The target is glutamate-rich WD repeat-containing protein 1 from Poales, possibly a single domain of it: MKFGGHRDEGYAIDWSPVIPGRLISGDCNKCIHLWEPTGDSWKVDSTPFTGHDASVEDLQWSPTEANIFASSSVDGKIAIWDTREGKKPKFIFKAHDADVNVISWNRLASCMIASGSDDGSFSIRDLREIKNDSLVGHFKYHKKPITSVEWSPHEASTLAVSSDDHQLTIWDLSLERDEEEEVEFKAKVKEQVNAPEDLPPQLLFVHQQ

The starting design is a 72-residue minibinder: DDSSYSELKMKDNGDDVYAFFRFKKNIDFEKYEDEDGNEKARVTFGGKTYEIDNLSSYVKVRREYNKYLKSR

Here is the predicted structure of the unmutated complex.
């Protein structure tokens, strides 16, 4: 059985973890298409999901809700879609000041989504707070485009991030700041010429690739 | 010498790994190297001494330190 799809190399695809054979694809024409299995083949929905102002960079289904998926785009936005509610975003919001290259939905805490930007920043958002202040964390350690963000399948608070800077960073978001430590750290960094500019306590280690 | 953080340089499958441990100045933190230049540490807090020999022990000790900070 052949998978028929992108003749011009697609920008993003994701298989549904809930509905076998179901697939979404995104392209450089700002469109997202739903594919449903039909026996030996796939049927594409001729009406695309639209709402992004630029190319779709990444796609991911909700790990738990069969009809919900997220997208990221060159337009700096993340959109949340419900396949039952039409072809427009349920929610769409500006996530980064530059392209949003990648997203990752936390399988162990399904309300949490991570996103990585072309400006080297990555962010964590709580989708339950999308109408208020959904941003949980914003990190600027990397200085080149983020190429991957991946939640640990084993620990809900652990995230791996890779970048064009050839570094892989490992983060534990459960590690909390201590005010006394922050004062001491900022005083030390201020006195050093080559001190790191953003070294939050959540950064566990850096793997040089 | 009474740093509020330390960088530990280690190897993992031939790759350089840099582990950052932030701590209060009054924490007893002793850094040393093995023969291959891998940095290791011994840290004392909450009446217990912990050994950091590798990435696994480093992660465990970082998490124990976080618990200590919350409990004081």
């Amino acid at each position: 059985m052949k998978f028929g799809g992108h003749r011009d190399e697609g920008y993003a695809i994701d298989w549904s973890p809930v509905i076998p054979g179901r697939l979404i694809s995104g392209d450089c024409n700002k469109c997202i298409h739903l594919w449903e299995p039909t026996g030996d083949s796939w049927k594409v929905d001729s009406t695309p999901f639209t709402g992004h102002d630029a190319s779709v960079e990444d796609l991911q289904w909700s790990p738990t809700e069969a009809n919900i998926f997220a997208s990221s785009s060159v337009d700096g936005k993340i959109a949340i879609w419900d396949t039952r509610e039409g072809k427009k975003p349920k929610f769409i919001f500006k996530a980064h000041d530059a392209d949003v290259n990648v997203i990752s939905w936390n399988r162990l805490a399904s309300c949490m989504i991570a996103s990585g930007s072309d400006d080297g920043s990555f962010s964590i958002r709580d989708l339950r707070e999308i109408k208020n202040d959904s941003l949980v964390g914003h990190f600027k350690y990397h200085k080149k485009p983020i190429t991957s963000v991946e939640w640990s399948p084993h620990e809900a608070s652990t995230l791996a991030v890779s970048s064009d800077d050839h570094q892989l960073t490992i983060w534990d978001l459960s590690l909390e700041r201590d005010e006394e430590e922050e004062v001491e750290f900022k005083a030390k960094v201020k006195e050093q010429v080559n001190a790191p500019e953003d070294l939050p306590p959540q950064l566990l280690f850096v793997h040089q690739q | 010498d009474d740093s509020s953080y330390s960088e530990l340089k280690m190897k993992d499958n031939g790759d350089d790994v840099y582990a950052f441990f932030r701590f209060k100045k009054n924490i007893d933190f002793e850094k040393y190297e093995d023969e291959d230049g891998n940095e290791k540490a011994r840290v004392t807090f909450g009446g217990k001494t912990y050994e950091i020999d590798n990435l696994s022990s480093y992660v465990k000790v970082r998490r124990e330190y976080n618990k200590y900070l919350k409990s004081r």

The site combines a target strand bearing Leu204, Phe205 and Val206, a loop containing Leu199, and an acidic stretch from Glu176 to Glu184. The binder pairs its second strand with the target strand and lays its helix against Leu204 and Phe205. Throughout, residues numbered above 72 belong to the target and the rest to the binder. All structures and binding effects described here are computed, not measured. Each mutant is compared with the baseline, the best design up to that point.

## Mutant 1

Arginine in place of Lys25 accompanies isoleucine in place of Val59. The lysine's backbone hydrogen-bonds to Glu184, and the valine rests on Phe205. If tested, this mutant is expected to come out behind the baseline. Arg25 forms a salt bridge with Glu184 instead, while Ile59 still meets Phe205. Either the lost backbone bond or the added bulk could be responsible.

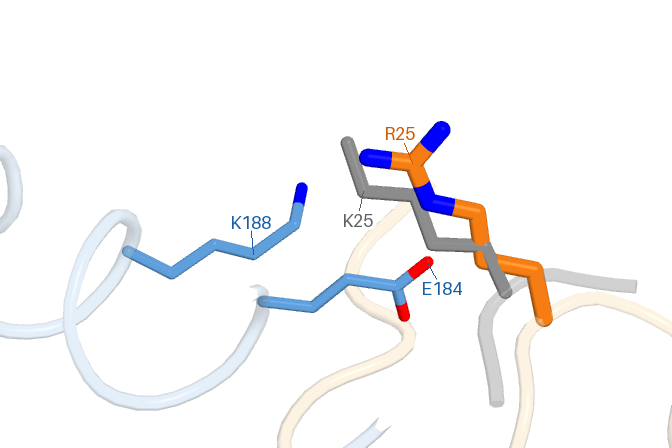
Arginine in place of Lys25 near Glu184 and Lys188, with the old side chain gray, the new one orange and target residues blue. Dashes in these pictures mark polar contacts in a single prediction; only those that persist from model to model count as bonds in the text.

## Mutant 2

Alanine replaces Lys24, which pairs with Asp178 and Glu180, and lysine replaces Arg63, which engages Glu155, Thr158 and Asp172. The mutant roughly ties on predicted affinity, and the baseline stays. Lys63 keeps only Glu155, and Ala24 grazes Glu181. The lost salt bridges may be dispensable, or offset by a new one between Arg22 and Asp198.

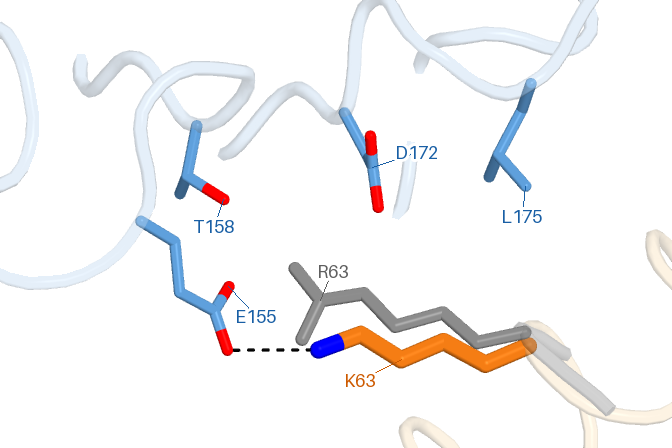
Lysine in place of Arg63, near Glu155, Thr158 and Asp172.

## Mutant 3

Proline in place of Phe20 joins alanine in place of Lys24. The phenylalanine, on the second strand, contacts Leu199 and Leu203 and shares a backbone hydrogen bond with Leu204. This mutant is predicted to bind far more tightly, and it becomes the baseline. Pro20 retains Leu199 but loses the backbone bond, while Leu69 reaches Asp178 and Arg72 pairs with Glu180. Proline's rigid ring may favor the bound shape, although neither mutation is tested alone.

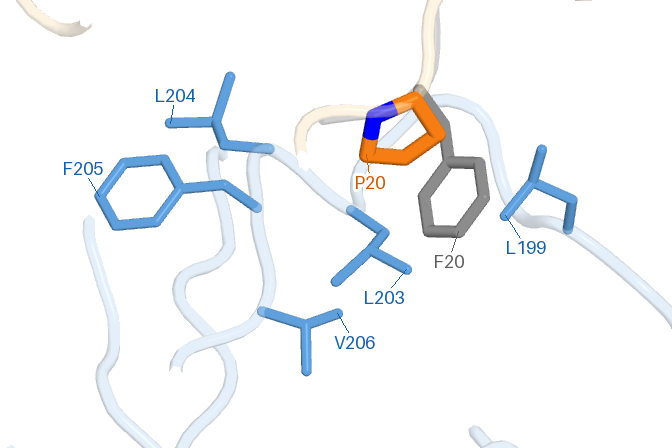
Proline in place of Phe20, near Leu199, Leu203 and Leu204.

## Mutant 4

Histidine replaces Tyr58 and isoleucine replaces Val59. Both original helix residues touch Phe205, and the tyrosine also hydrogen-bonds to the Leu204 backbone. The prediction is that binding deteriorates sharply. No reliable bound arrangement emerges, so contacts cannot explain the loss.

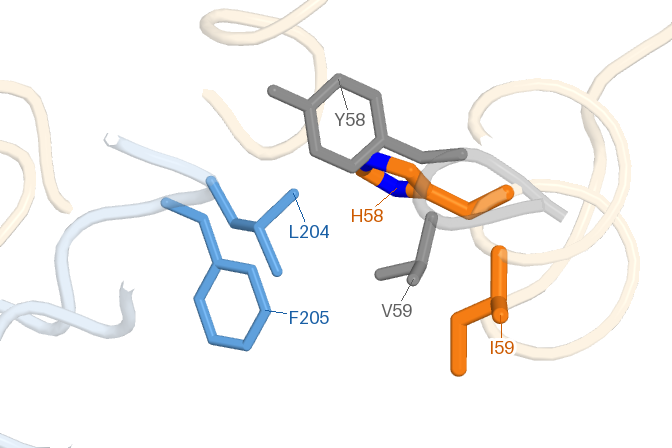
Histidine in place of Tyr58 and isoleucine in place of Val59, overlaid on the baseline pose near Leu204 and Phe205.

## Mutant 5

Histidine in place of Tyr58 now comes with arginine in place of Lys25, whose backbone bonds to Glu184. In a test, this pair would be expected to fall far behind the baseline. The binder shifts: Arg25 moves to Glu181 and Phe185, His58 lacks the bond to Leu204, and Asp16 loses its backbone pairing with Gln208. That displacement plausibly underlies the loss.

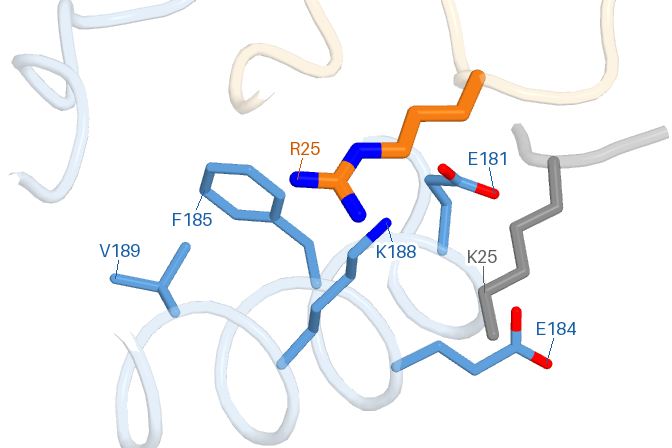
Arginine in place of Lys25, near Glu181, Glu184 and Phe185.

## Mutant 6

Lysine replaces Asp2, a salt-bridge partner of Lys188, and glutamine replaces Tyr5, which lies against Phe185 and Leu199. Against the baseline, the mutant loses heavily on predicted affinity. Its placement is uncertain, so charge repulsion and lost aromatic packing remain conjectures.

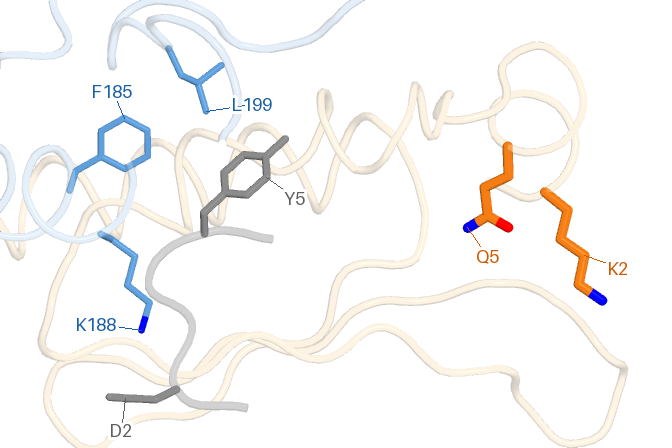
Lysine in place of Asp2 and glutamine in place of Tyr5, overlaid on the baseline pose near Phe185, Lys188 and Leu199.

## Mutant 7

Tyrosine replaces Glu7, a first-strand residue without a consistent target partner, and histidine again replaces Tyr58 beside Leu204 and Phe205. This mutant is predicted to bind more tightly than the baseline, and both mutations are carried forward. Tyr7 settles against Leu199, while His58 keeps the Leu204 backbone bond and the Phe205 contact. Ala19 also gains Phe205. Because His58 appears in two much poorer mutants, the added hydrophobic contact at position 7 is the likelier benefit, though it is not isolated.

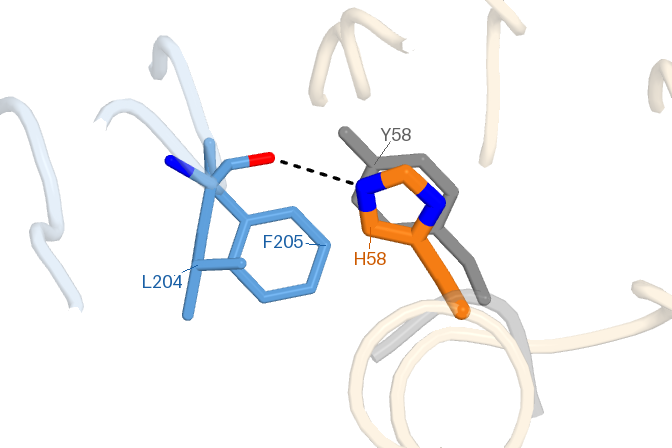
Histidine in place of Tyr58, near Leu204 and Phe205.

## Mutant 8

Asparagine replaces Phe23, which only brushes Glu181, and proline replaces Leu69, which leans on Asp178. The computed result is that binding weakens greatly. No dependable complex is available to show why, but proline may disrupt the helix, since it cannot donate a backbone hydrogen bond.

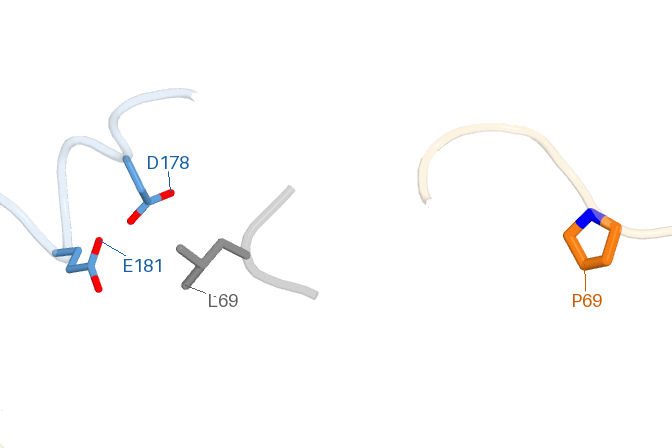
Proline in place of Leu69, overlaid on the baseline pose near Asp178 and Glu181.

## Mutant 9

Tryptophan in place of Tyr5 accompanies leucine in place of Ala19. The tyrosine contacts Phe185, Pro196 and Leu199, and the alanine touches Phe205. If tested, the mutant is expected to trail the baseline by a wide margin. It cannot be placed with confidence, though both side chains grow and might crowd the interface.

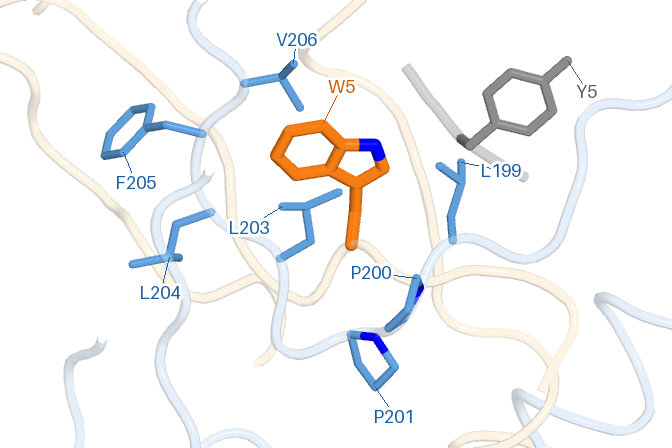
Tryptophan in place of Tyr5, overlaid on the baseline pose with Leu199, Pro200 and Pro201.

## Mutant 10

Tyrosine replaces Asp2, whose backbone bonds to Lys188, and asparagine replaces Arg62, which touches Leu175 and Leu204 and hydrogen-bonds to the backbones of Pro201 and Leu203. The mutant loses substantially on modelled affinity. Tyr2 meets Pro196, and Asn62 retains only Leu204. Asparagine is probably too short to reproduce arginine's bonds, although position 2 may also contribute.

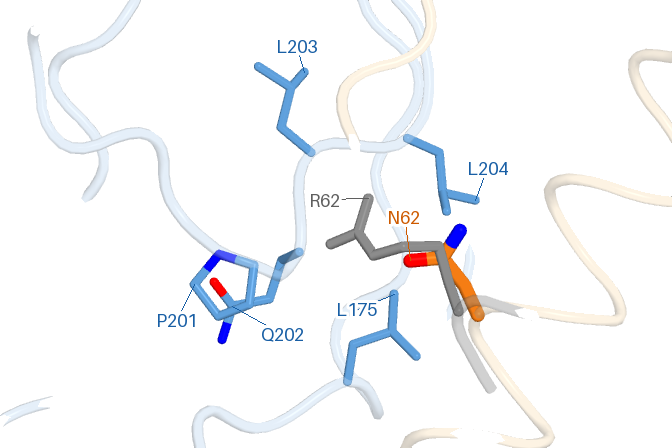
Asparagine in place of Arg62, near Leu175, Pro201, Leu203 and Leu204.

## Mutant 11

Alanine replaces Asp2 beside Lys188, and valine replaces Leu55, a helix residue against Phe205. This mutant is expected to bind far less tightly than the baseline. Ala2 scarcely reaches Lys188, and although Val55 retains Phe205, Pro20 loses Leu204 and Arg22 loses Leu199. The smaller side chains may let the binder seat differently.

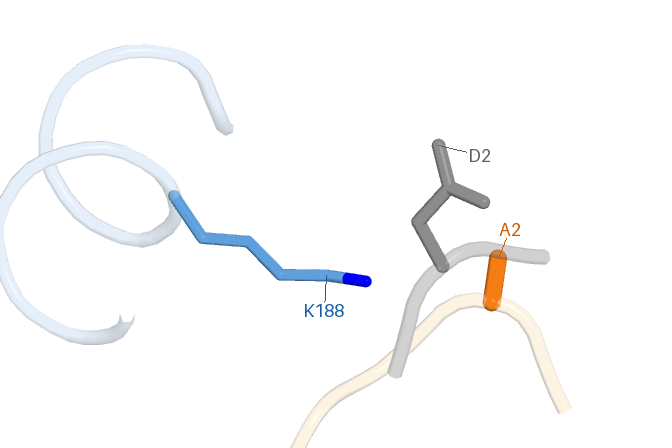
Alanine in place of Asp2, near Lys188.

## Mutant 12

Glutamine replaces Pro20, which contacts Leu203 and Leu204, and lysine replaces Arg22, which pairs with Glu181 and Glu182 and bonds to the Leu199 backbone. Binding is predicted to decline steeply. No trustworthy pose results. Glutamine lacks proline's rigidity and lysine lacks arginine's spread of hydrogen-bond donors, so either could matter.

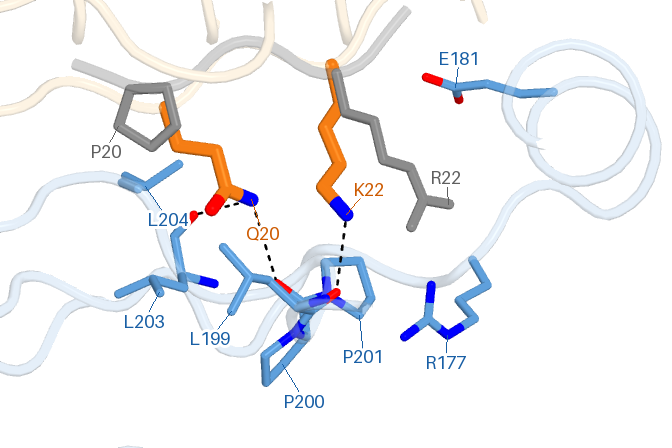
Glutamine in place of Pro20 and lysine in place of Arg22, with Glu181, Leu199, Leu203 and Leu204.

## Mutant 13

Tyrosine replaces Ser4, which touches Lys188, and methionine replaces Tyr5 amid Phe185, Pro196 and Leu199. A test would be expected to place this mutant far behind the baseline. Its bound position is unresolved. Glutamine, tryptophan and methionine at position 5 all accompany large losses, suggesting a specific fit for tyrosine, though each comes with a second mutation.

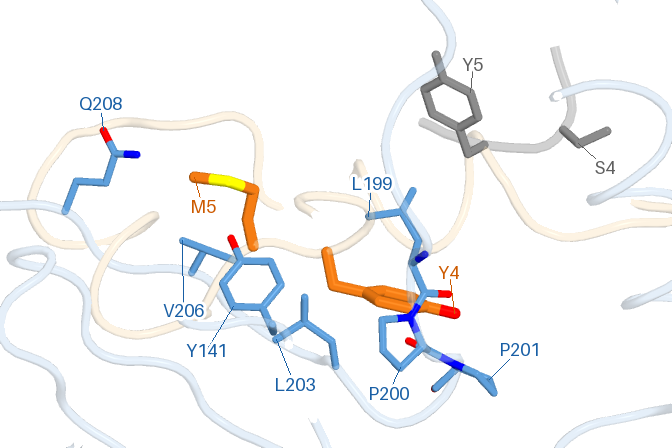
Tyrosine in place of Ser4 and methionine in place of Tyr5, overlaid on the baseline pose with Leu199, Pro200 and Pro201.

## Mutant 14

Tryptophan replaces Ser3, which skims Lys188, and asparagine replaces Lys70, the helix's salt-bridge partner for Glu176. Against the baseline, the mutant gives up much predicted affinity. Trp3 reaches Glu184, but Asn70 has no lasting contact, and Asp2 loses its bond to Lys188. Both ends of the binder may be less well anchored.

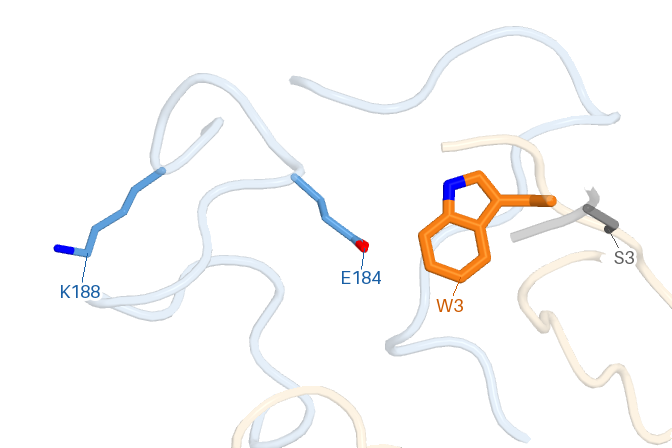
Tryptophan in place of Ser3, near Glu184 and Lys188.

## Mutant 15

Phenylalanine in place of Pro20 and tyrosine in place of His58 restore two starting residues at positions contacting Leu203 through Phe205. This mutant is predicted to bind much more weakly than the baseline. Phe20 regains its backbone bond and Tyr58 its packing with Leu204, yet Tyr5 and Tyr7 lose Leu199, and Ala19 loses Phe205. Phenylalanine, itself touching Leu199, may displace the first-strand tyrosines.

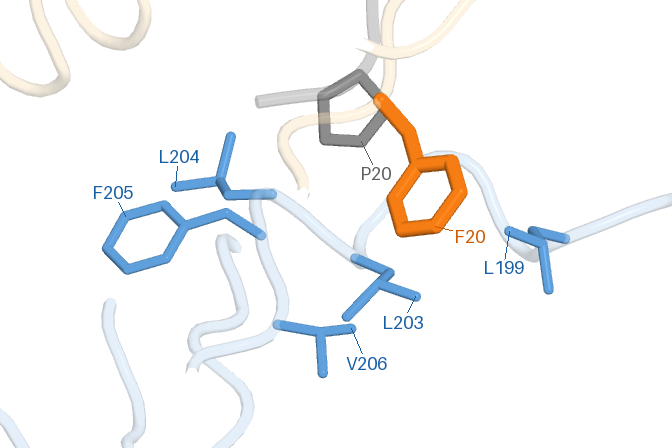
Phenylalanine in place of Pro20, near Leu199, Leu203, Leu204 and Val206.

## Mutant 16

Phenylalanine replaces both Tyr7, which rests on Leu199, and Tyr18, whose backbone pairs with Val206. Predicted binding holds about steady, and the baseline is retained. Both contacts persist, suggesting that neither hydroxyl group contributes much.

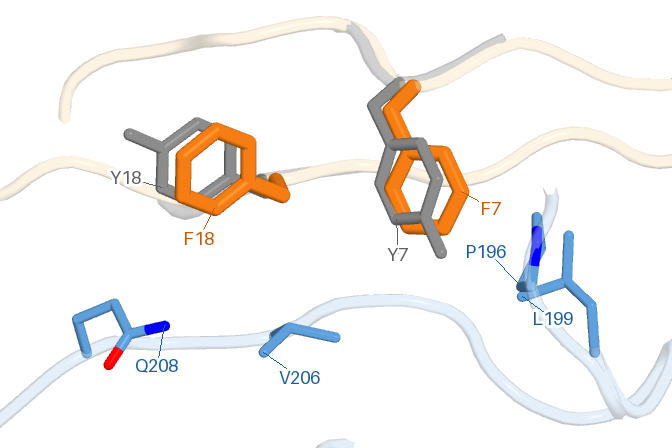
Phenylalanine in place of Tyr7 and Tyr18, near Pro196, Leu199, Val206 and Gln208.

## The resulting design

The best design overall is mutant 7: DDSSYSYLKMKDNGDDVYAPFRFAKNIDFEKYEDEDGNEKARVTFGGKTYEIDNLSSHVKVRREYNKYLKSR

It carries Tyr7, Pro20, Ala24 and His58, has a confidently modelled interface, and is predicted to bind far better than the start.

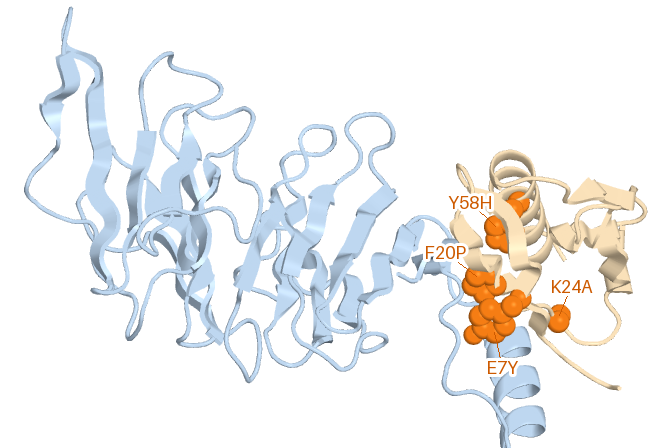
The final complex, with the target pale blue, the binder pale orange and side chains that differ from the start as orange spheres.

The predictions favor a binder that pairs its backbone with Val206 through position 18 and covers the neighboring hydrophobic surface. Around Leu199, this means tyrosine at 5 and either tyrosine or phenylalanine at 7. Around Leu204 and Phe205, it means compact Ala19 and Pro20, supported by Leu55, His58 and Val59. Long arginines at 22 and 62 reach the target backbone, while Arg22, Lys70 and Arg72 complement the acidic stretch and Asp2 holds Lys188. Positive charge at 24 appears unnecessary.

The predictions disfavor proline within the helix, extra bulk at 19 or 59, arginine at 25, shorter side chains at 55, 62 or 70, and replacement of Asp2 or Tyr5. Because every mutant carries two mutations, each single-position preference remains an inference.